# Side chains at the interface of a minibinder

The target is the methylated-DNA-protein-cysteine methyltransferase related protein from Neisseriales.

Target sequence: MKADMQAMRDAILAVVAAIPYGTTMSYGAVARAAGYPRHARMVGRVLAHCDVDVPWHRVVNAKGQISPRGLDGSDDLQRVLLEAEGVLFGAESGKVQR

Starting minibinder: SPEEEREKPIATVIALLGARVLKMKNPEKEIEKKAKMKIKNKRFKKLIGGVNMSDIEKYVDEYLEEHKEKYSEKDRKRIRKFMRKIKEFKEAQ

Computed backbone of the complex, before any changes:
């Protein structure tokens, strides 16, 4: 069980680390690419608790939207990080466009 | 240069964060408060760790000059003030 969780965590982080600059992937797409297609929720948990320097900001939900991140203000940082990479958001939808 | 490649995007991020303060009801009152909150944010602290804040400030000025048509002079002064508060608070920690 710990080894399975560690392998899943490492695979998720490797996929996220490889997301190209100025692009995004959904939580589900990351999970599928990591080899764990039924574990999209684990992507969010891994990214929320990891100290590894991966482009966590490039992961969005299936609708292309930034998920709320509670009280620490990281959702405004995620949006701004993506905007700085040239990612555009729909004015009304809040969805990444590309 | 490698420093420039890393630091210019960070300056853009700080400028854009400052621009989000402009959308608030009382931007002048919020600049210092929001800068203080942001410098305490774990992910933001990681982003600016090890960068030269004077270089970042220079790149923010360059970003604002490149985007004059997007931001009024008043708004650009507010964004620069936000950047200066980020620098001030980082250096105080």
């Amino acid at each position: 069980m710990k080894a399975d969780m560690q392998a899943m965590r490492d695979a998720i982080l490797a996929v996220v680390a490889a997301i190209p600059y100025g692009t995004t992937m959904s939580y589900g797409a990351v999970a599928r690419a990591a080899g764990y297609p039924r574990h999209a929720r684990m992507v969010g948990r891994v990214l929320a608790h990891c100290d590894v320097d991966v482009p966590w900001h490039r992961v969005v939900n299936a609708k292309g939207q930034i998920s709320p991140r509670g009280l620490d203000g990281s959702d405004d940082l995620q949006r701004v990080l993506l905007e700085a990479e040239g990612v555009l958001f729909g004015a009304e939808s809040g969805k990444v466009q590309r | 240069s490698p420093e420039e490649e890393r630091e210019k995007p960070i300056a853009t991020v700080i400028a854009l964060l400052g621009a989000r303060v402009l959308k608030m009801k009382n931007p002048e009152k919020e600049i210092e408060k929001k800068a203080k909150m942001k410098i305490k944010n774990k992910r933001f602290k990681k982003l600016i760790g090890g960068v030269n804040m004077s270089d970042i400030e220079k790149y923010v000025d360059e970003y604002l000059e490149e985007h004059k048509e997007k931001y009024s002079e008043k708004d650009r002064k507010r964004i620069r003030k936000f950047m200066r508060k980020i620098k001030e608070f980082k250096e105080a920690q």

All structures and effects on binding described here are computed predictions, not measurements.

## The binder's loop and helix 1

Trial 1, N41Q, is computed to be strongly unfavorable compared with the starting design, our first reference (the best design so far). The binder's loop residue N41 hydrogen-bonds to the backbone of target D72. Glutamine offers the same amide one carbon farther out, yet the variant cannot be placed reliably on the target, which suggests that reach matters here.

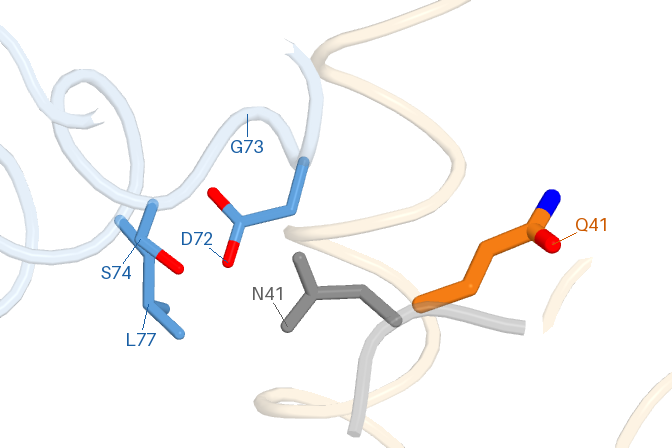
N41Q laid onto the reference pose near target D72 and S74, with the old side chain gray, the new one orange and target residues blue. Each close-up shows one of several predicted models, with close polar atoms joined by dashes; some don't hold up in repeat predictions, and the text doesn't count them.

Trial 2, V13I/R20D, is also computed to be highly unfavorable. On the binder's helix 1, V13 rests against target V80 and L81, while R20 lies on V80, near the target's positively charged R79. Aspartate might be expected to relieve that repulsion, but no dependable complex emerges. Its effect cannot be separated from that of the bulkier isoleucine.

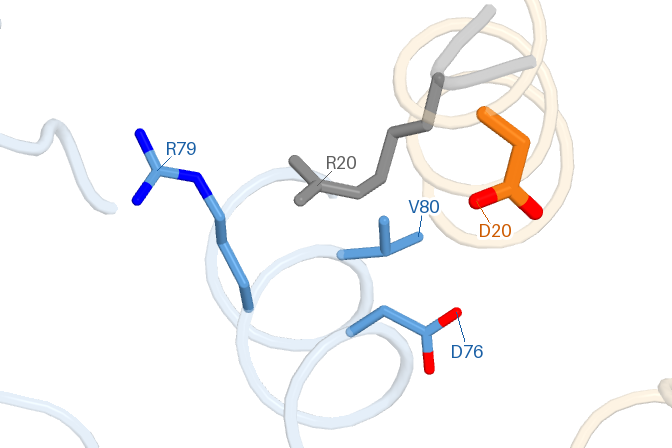
R20D laid onto the reference pose, with target D76, R79 and V80.

In trial 3, R20Y/L47K is computed to be very unfavorable. Tyrosine replaces the flexible arginine over target V80 with a rigid ring, and lysine puts a charge where binder L47 grazes target L77. Either could disturb this nonpolar surface, but the variant's position is too uncertain to tell.

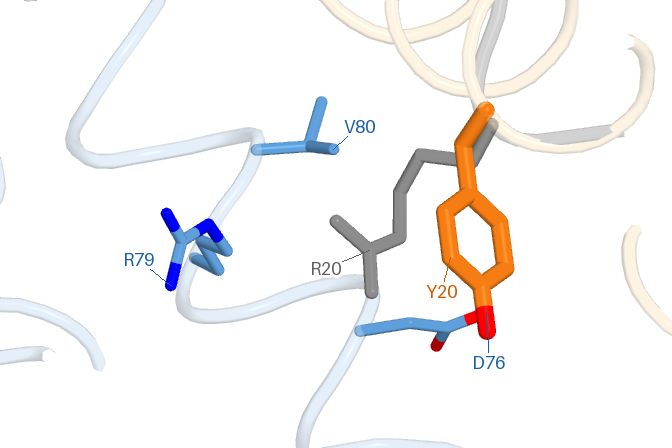
R20Y overlaid on the reference pose beside target D76, R79 and V80.

L17P, in trial 4, is computed to be strongly unfavorable. Binder L17 nestles against target D76, L77 and V80, whereas the variant has no well-defined binding mode. Proline lacks both leucine's reach and the backbone NH that a helix uses for hydrogen bonding, so packing and helix shape may both suffer.

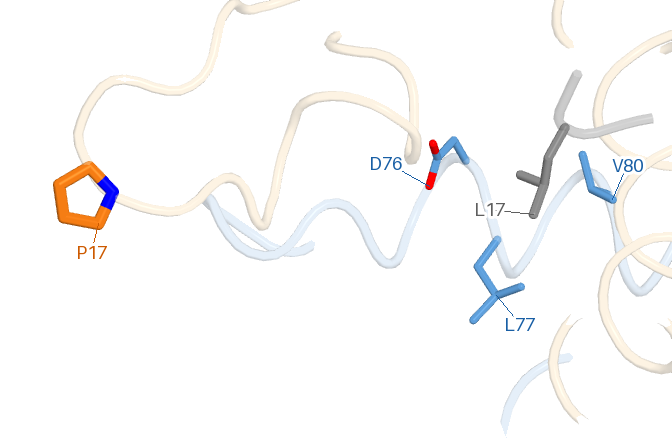
L17P laid onto the reference pose, facing target D76, L77 and V80.

## Helix 3 and its neighbors

Trial 5 introduces R43K/K46R, which is computed to be favorable. On the binder's helix 3, K43 keeps the arginine's hydrogen bond to the backbone of target L47 and its contact with W56, and adds packing against D72. Binder K46 hydrogen-bonds to the backbone of target D51, whereas R46 lies against D51 and forms a salt bridge, a pairing well suited to arginine's broad charged group. Either mutation may supply the gain, and both are carried into the new reference.

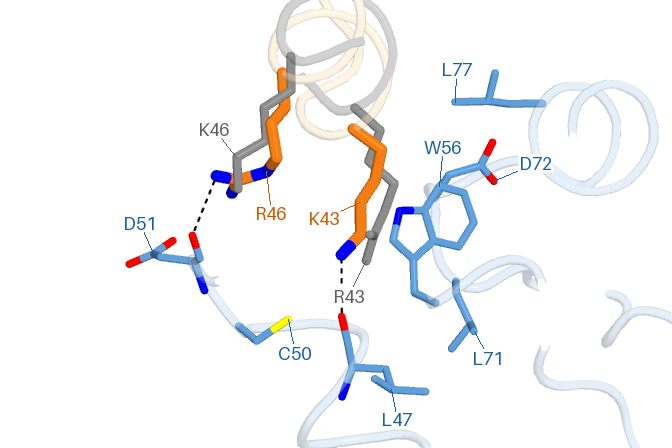
R43K/K46R with target L47, D51, W56 and D72.

For trial 6, L17V/F44Q, the computed effect is highly unfavorable. Binder L17 and F44 both touch target L77, from different helices. Valine is shorter and glutamine is polar, so the pair plausibly weakens a shared hydrophobic cluster, although there is no trustworthy pose to confirm it.

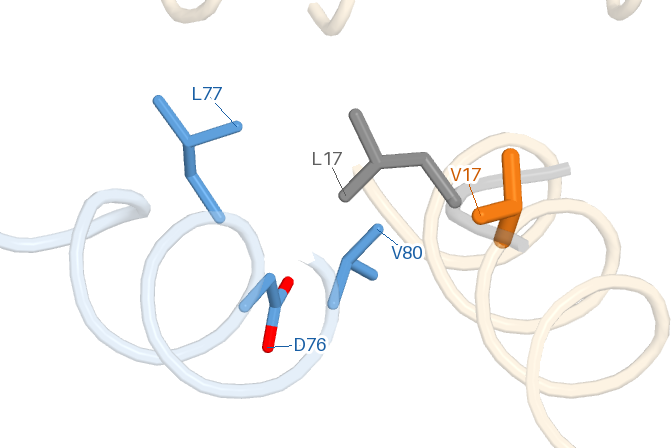
L17V beside target D76, L77 and V80.

Trial 7, F44L/R46Y, is computed to be strongly unfavorable. Binder L44 still reaches target L77, but Y46 gives up the salt bridge with target D51 and settles against V52. The lost charge pairing is one likely cost, and the smaller side chain at position 44 may be another.

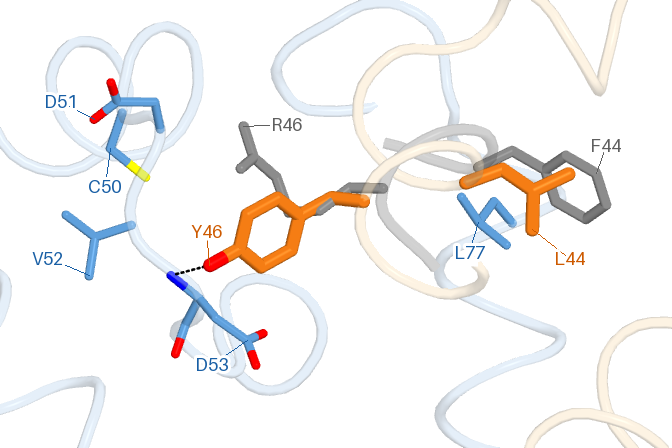
F44L/R46Y with target D51, V52 and L77.

## Polar contacts around target D51, D72 and D76

R20E/N41H, trial 8, is computed to be very unfavorable. Glutamate reverses the binder's charge near target R79, and histidine puts a ring in place of the asparagine that bonds to the backbone of target D72. No reliable complex is predicted. As in trial 2, the acid comes with a second mutation, so its own effect is unknown.

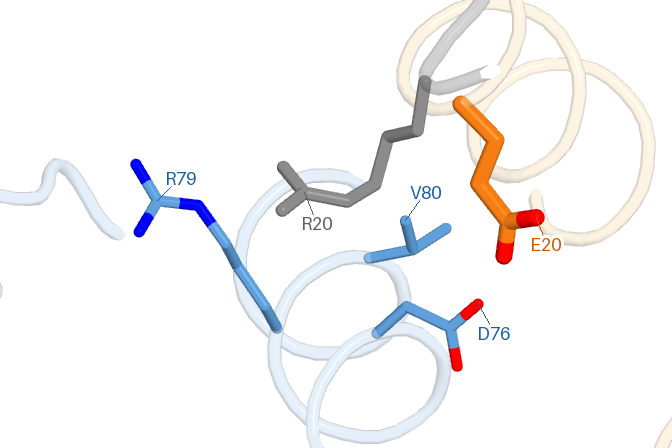
R20E laid onto the reference pose near target D76, R79 and V80.

Trial 9 makes R20T alone, and it is computed to be strongly unfavorable. Threonine loses the contact with target V80 and only brushes D76, and the binder shifts. Binder L16 now meets target D76 and L77, and binder K23 forms a salt bridge with target D75. Meanwhile binder V13 leaves target V80, and binder L17 leaves target D76 and L77. Arginine's long side chain apparently helps seat helix 1, outweighing any repulsion from target R79.

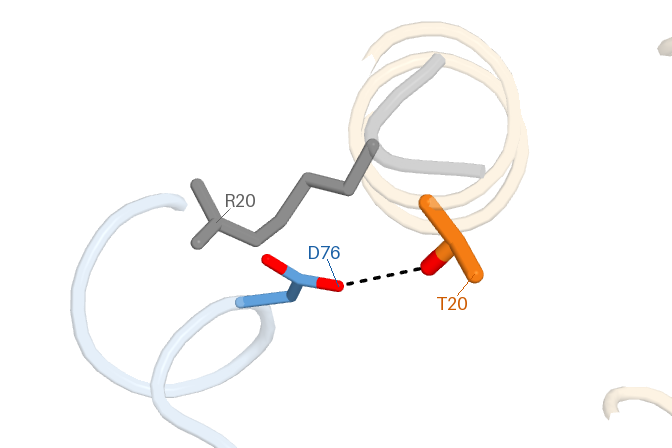
R20T near target D76, with the old binder laid onto the new pose.

In trial 10, N41R is computed to be highly unfavorable. The reference's hydrogen bond to target D72 gives way to a complex with no settled geometry. A positive charge might seem suited to an aspartate, but this bond is to the backbone, and it probably depends on asparagine's compact shape.

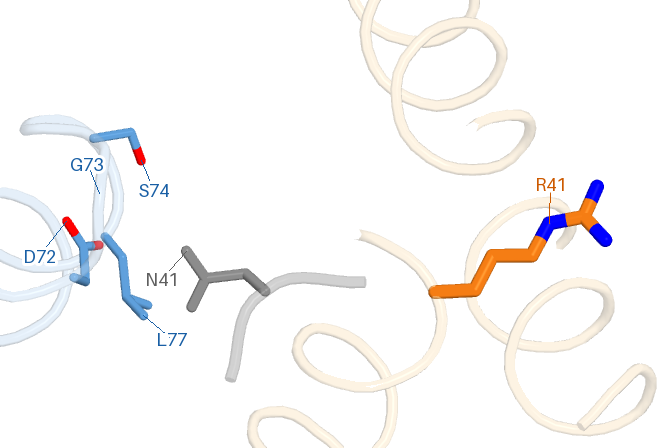
N41R overlaid on the reference pose by target D72, G73 and S74.

The computed outcome of trial 11, N41D/R46H, is strongly unfavorable. Binder D41 loses the bond to target D72 and merely skims S74. Aspartate matches asparagine in size, but its charged side chain cannot donate a hydrogen bond. Binder H46 loses the salt bridge and makes only glancing contact with target D51 and D53. Both losses may contribute.

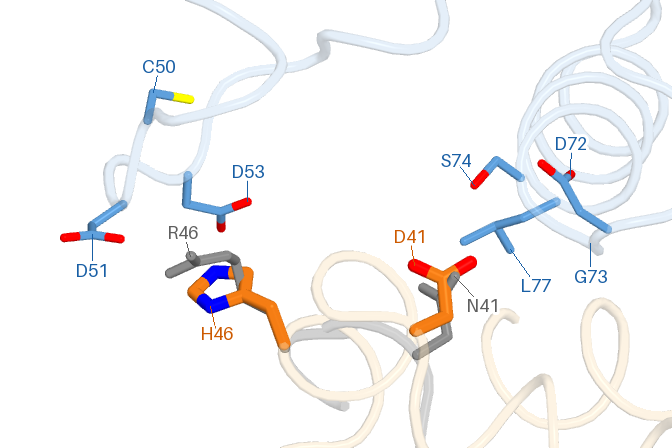
N41D/R46H with target D51, D53, D72 and S74.

Trial 12, K43W, is computed to be unfavorable. Tryptophan keeps the contacts with target W56 and D72 and extends to A48 and L71, but drops the hydrogen bond to the backbone of target L47. Binder K42 and R46 also lose their salt bridges with target D51. The wider packing seems not to repay these polar losses.

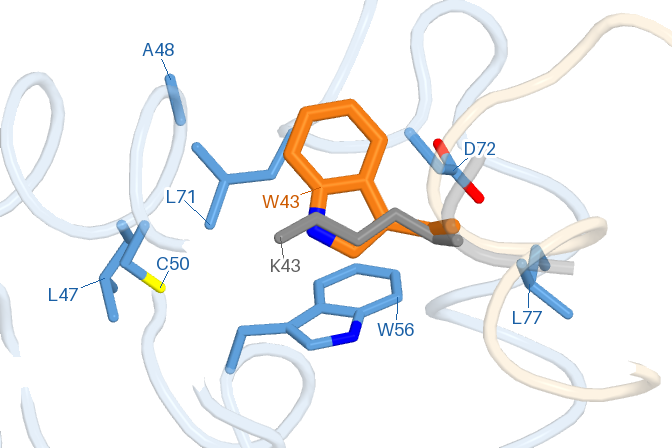
K43W among target L47, A48, W56, L71 and D72.

## Along the target helix from L77 to E85, and the nearby loops

L17R/F44L, in trial 13, is computed to be very unfavorable. Both original binder residues lie against target L77, and the variant has no credible pose. Burying arginine's charge beside target L77 and V80 is probably costly, though F44L, also present in trial 7, may share the blame.

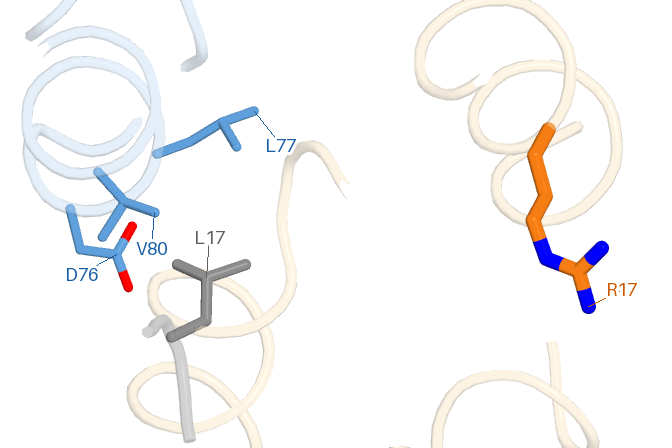
L17R laid onto the reference pose against target D76, L77 and V80.

Trial 14, L17V/L47V, is computed to be strongly unfavorable. Binder L47 has no lasting target contact in the reference, so suspicion falls on shortening L17, which spans target D76, L77 and V80. The variant cannot be positioned with confidence, however, and L47V could affect the binder's own fold.

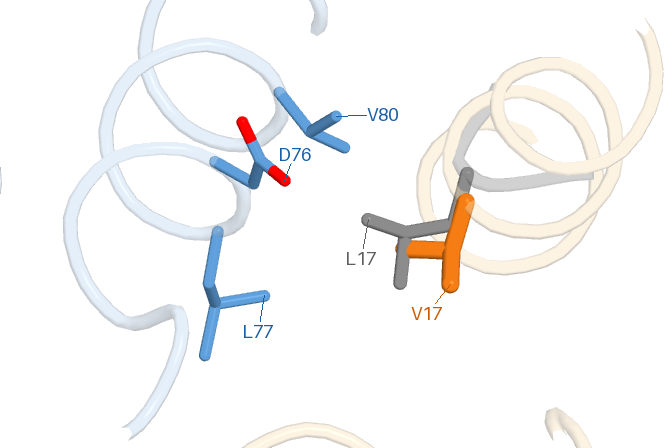
L17V with target D76, L77 and V80.

In trial 15, V13N/R46Y is computed to be highly unfavorable. Asparagine brings a polar group to where binder V13 meets the nonpolar target residues V80 and L81, and tyrosine removes the charge that pairs with target D51. Either could explain why no clear binding arrangement is found.

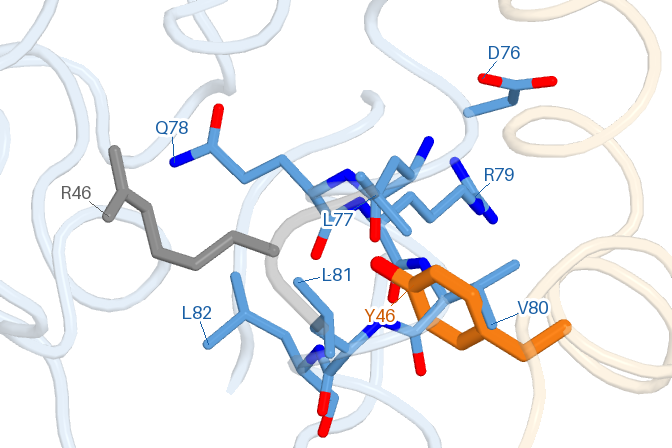
R46Y laid onto the reference pose, with target residues D76 through L82 drawn.

Trial 16, L16G, is computed to be roughly neutral, and the reference stays. Binder L16 covers target V80 and A84, while glycine hardly reaches V80. Losing that packing, and placing glycine in a helix, would normally carry a cost. The contacts do not explain the tolerance.

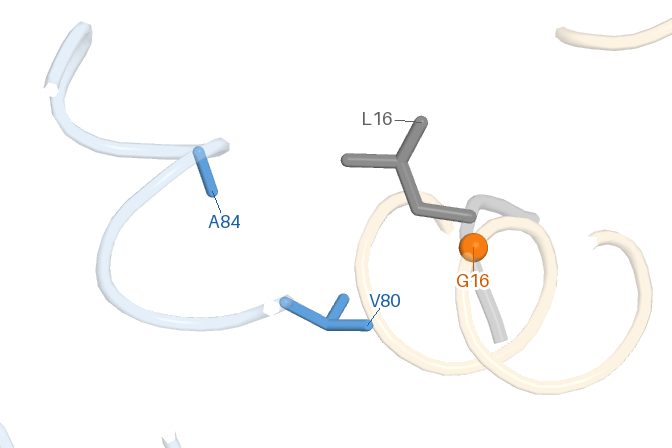
L16G opposite target V80 and A84.

For N41H/K43L, trial 17, the computed effect is strongly unfavorable. In the reference, binder N41 and K43 hydrogen-bond to the target backbone at D72 and L47, respectively. Leucine's side chain cannot make such a bond, and histidine has a different geometry from asparagine. Both anchors may be lost, though the predicted placement is too doubtful to show it.

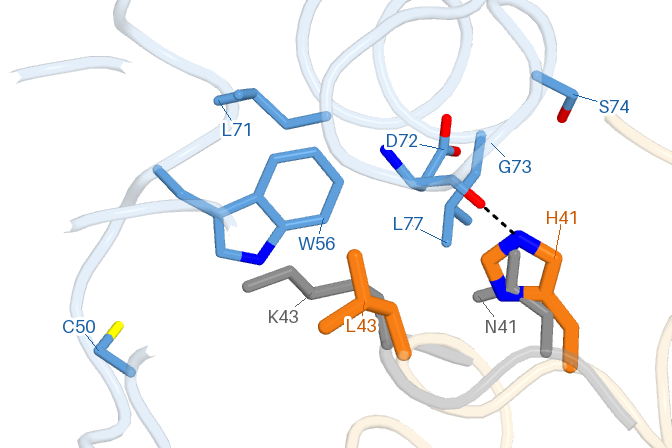
N41H/K43L near target W56, L71, D72 and S74.

Trial 18, L16I/R46A, is computed to be unfavorable. Binder I16 keeps target V80 but loses A84, and A46 gives up target D51 without finding another partner. Elsewhere, binder T12 and L47 gain contact with target A84 and L81, respectively, while binder L17 loses target D76 and L77. Since position 16 tolerates glycine, the missing arginine is a reasonable suspect, but branched isoleucine could also disturb its neighbor L17.

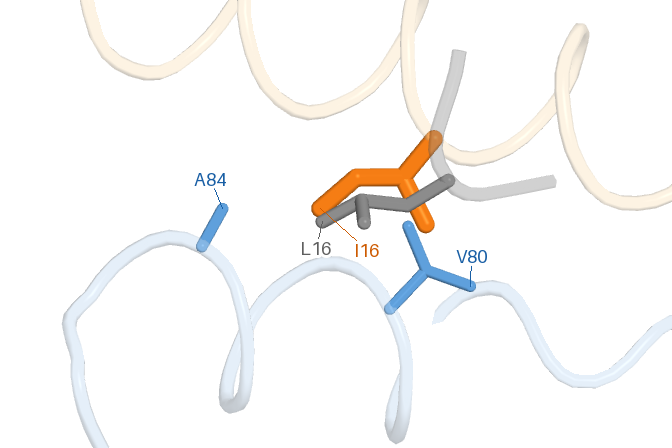
L16I beside target V80 and A84.

In trial 19, P9F is computed to be strongly favorable. Binder P9 makes no persistent contact with the target, whereas F9 reaches from helix 1 onto target L81, A84 and E85. Along the same helix, binder T12 gains contact with target A84, L16 with target E83, and R20 with target D76. The ring probably extends the buried nonpolar surface, and removing proline may also steady the helix. This variant becomes the reference.

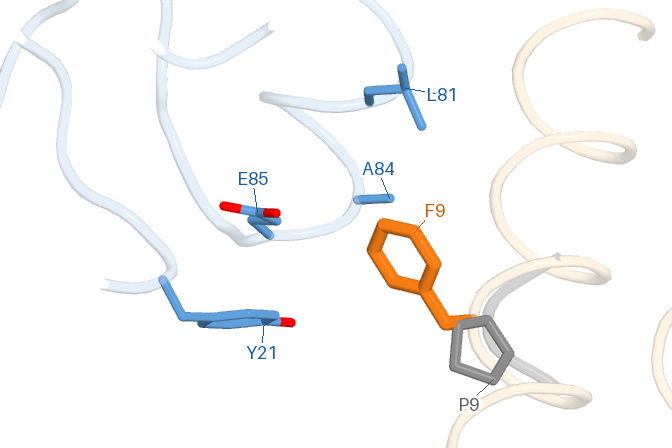
P9F with target Y21, L81, A84 and E85.

## The interface as a whole

The best design overall is P9F/R43K/K46R, computed to be far more favorable than the start.

Final sequence: SPEEEREKFIATVIALLGARVLKMKNPEKEIEKKAKMKIKNKKFKRLIGGVNMSDIEKYVDEYLEEHKEKYSEKDRKRIRKFMRKIKEFKEAQ

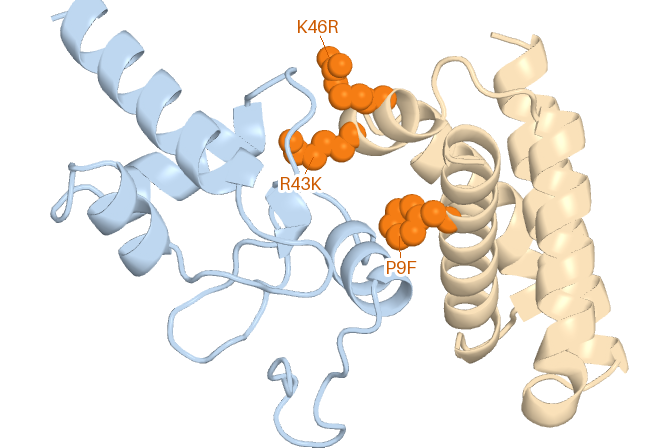
The final complex, with the target pale blue, the binder pale orange and the side chains of P9F/R43K/K46R as orange spheres.

The predictions favor a hydrophobic binder face along the target helix from L77 to E85. Binder F9 lays an aromatic ring on target L81, A84 and E85, V13 covers target V80 and L81, and L17 and F44 converge on target L77. Phenylalanine at position 9 is the only gain traced to a single mutation. Every variant replacing L17 fares much worse, as does every one replacing V13 or F44, though those two are never changed alone. Position 16 can lose its side chain with little predicted effect.

Around that face, the predictions favor polar side chains of particular lengths. In the final model, binder R20 lies on target V80 and forms a salt bridge with D76. The short amide of binder N41 suits the target loop, where it hydrogen-bonds to S74 and the D72 backbone. Long, positive side chains suit binder positions 43 and 46: K43 bonds to the backbone of target L47 while resting on W56, and R46 lies against target D51, here with a backbone hydrogen bond in place of the earlier salt bridge.

The predictions argue against proline at binder position 17, longer side chains at 41, and trading the polar contacts of helix 3 for bulk. They also caution against removing binder R20 merely because target R79 carries the same charge.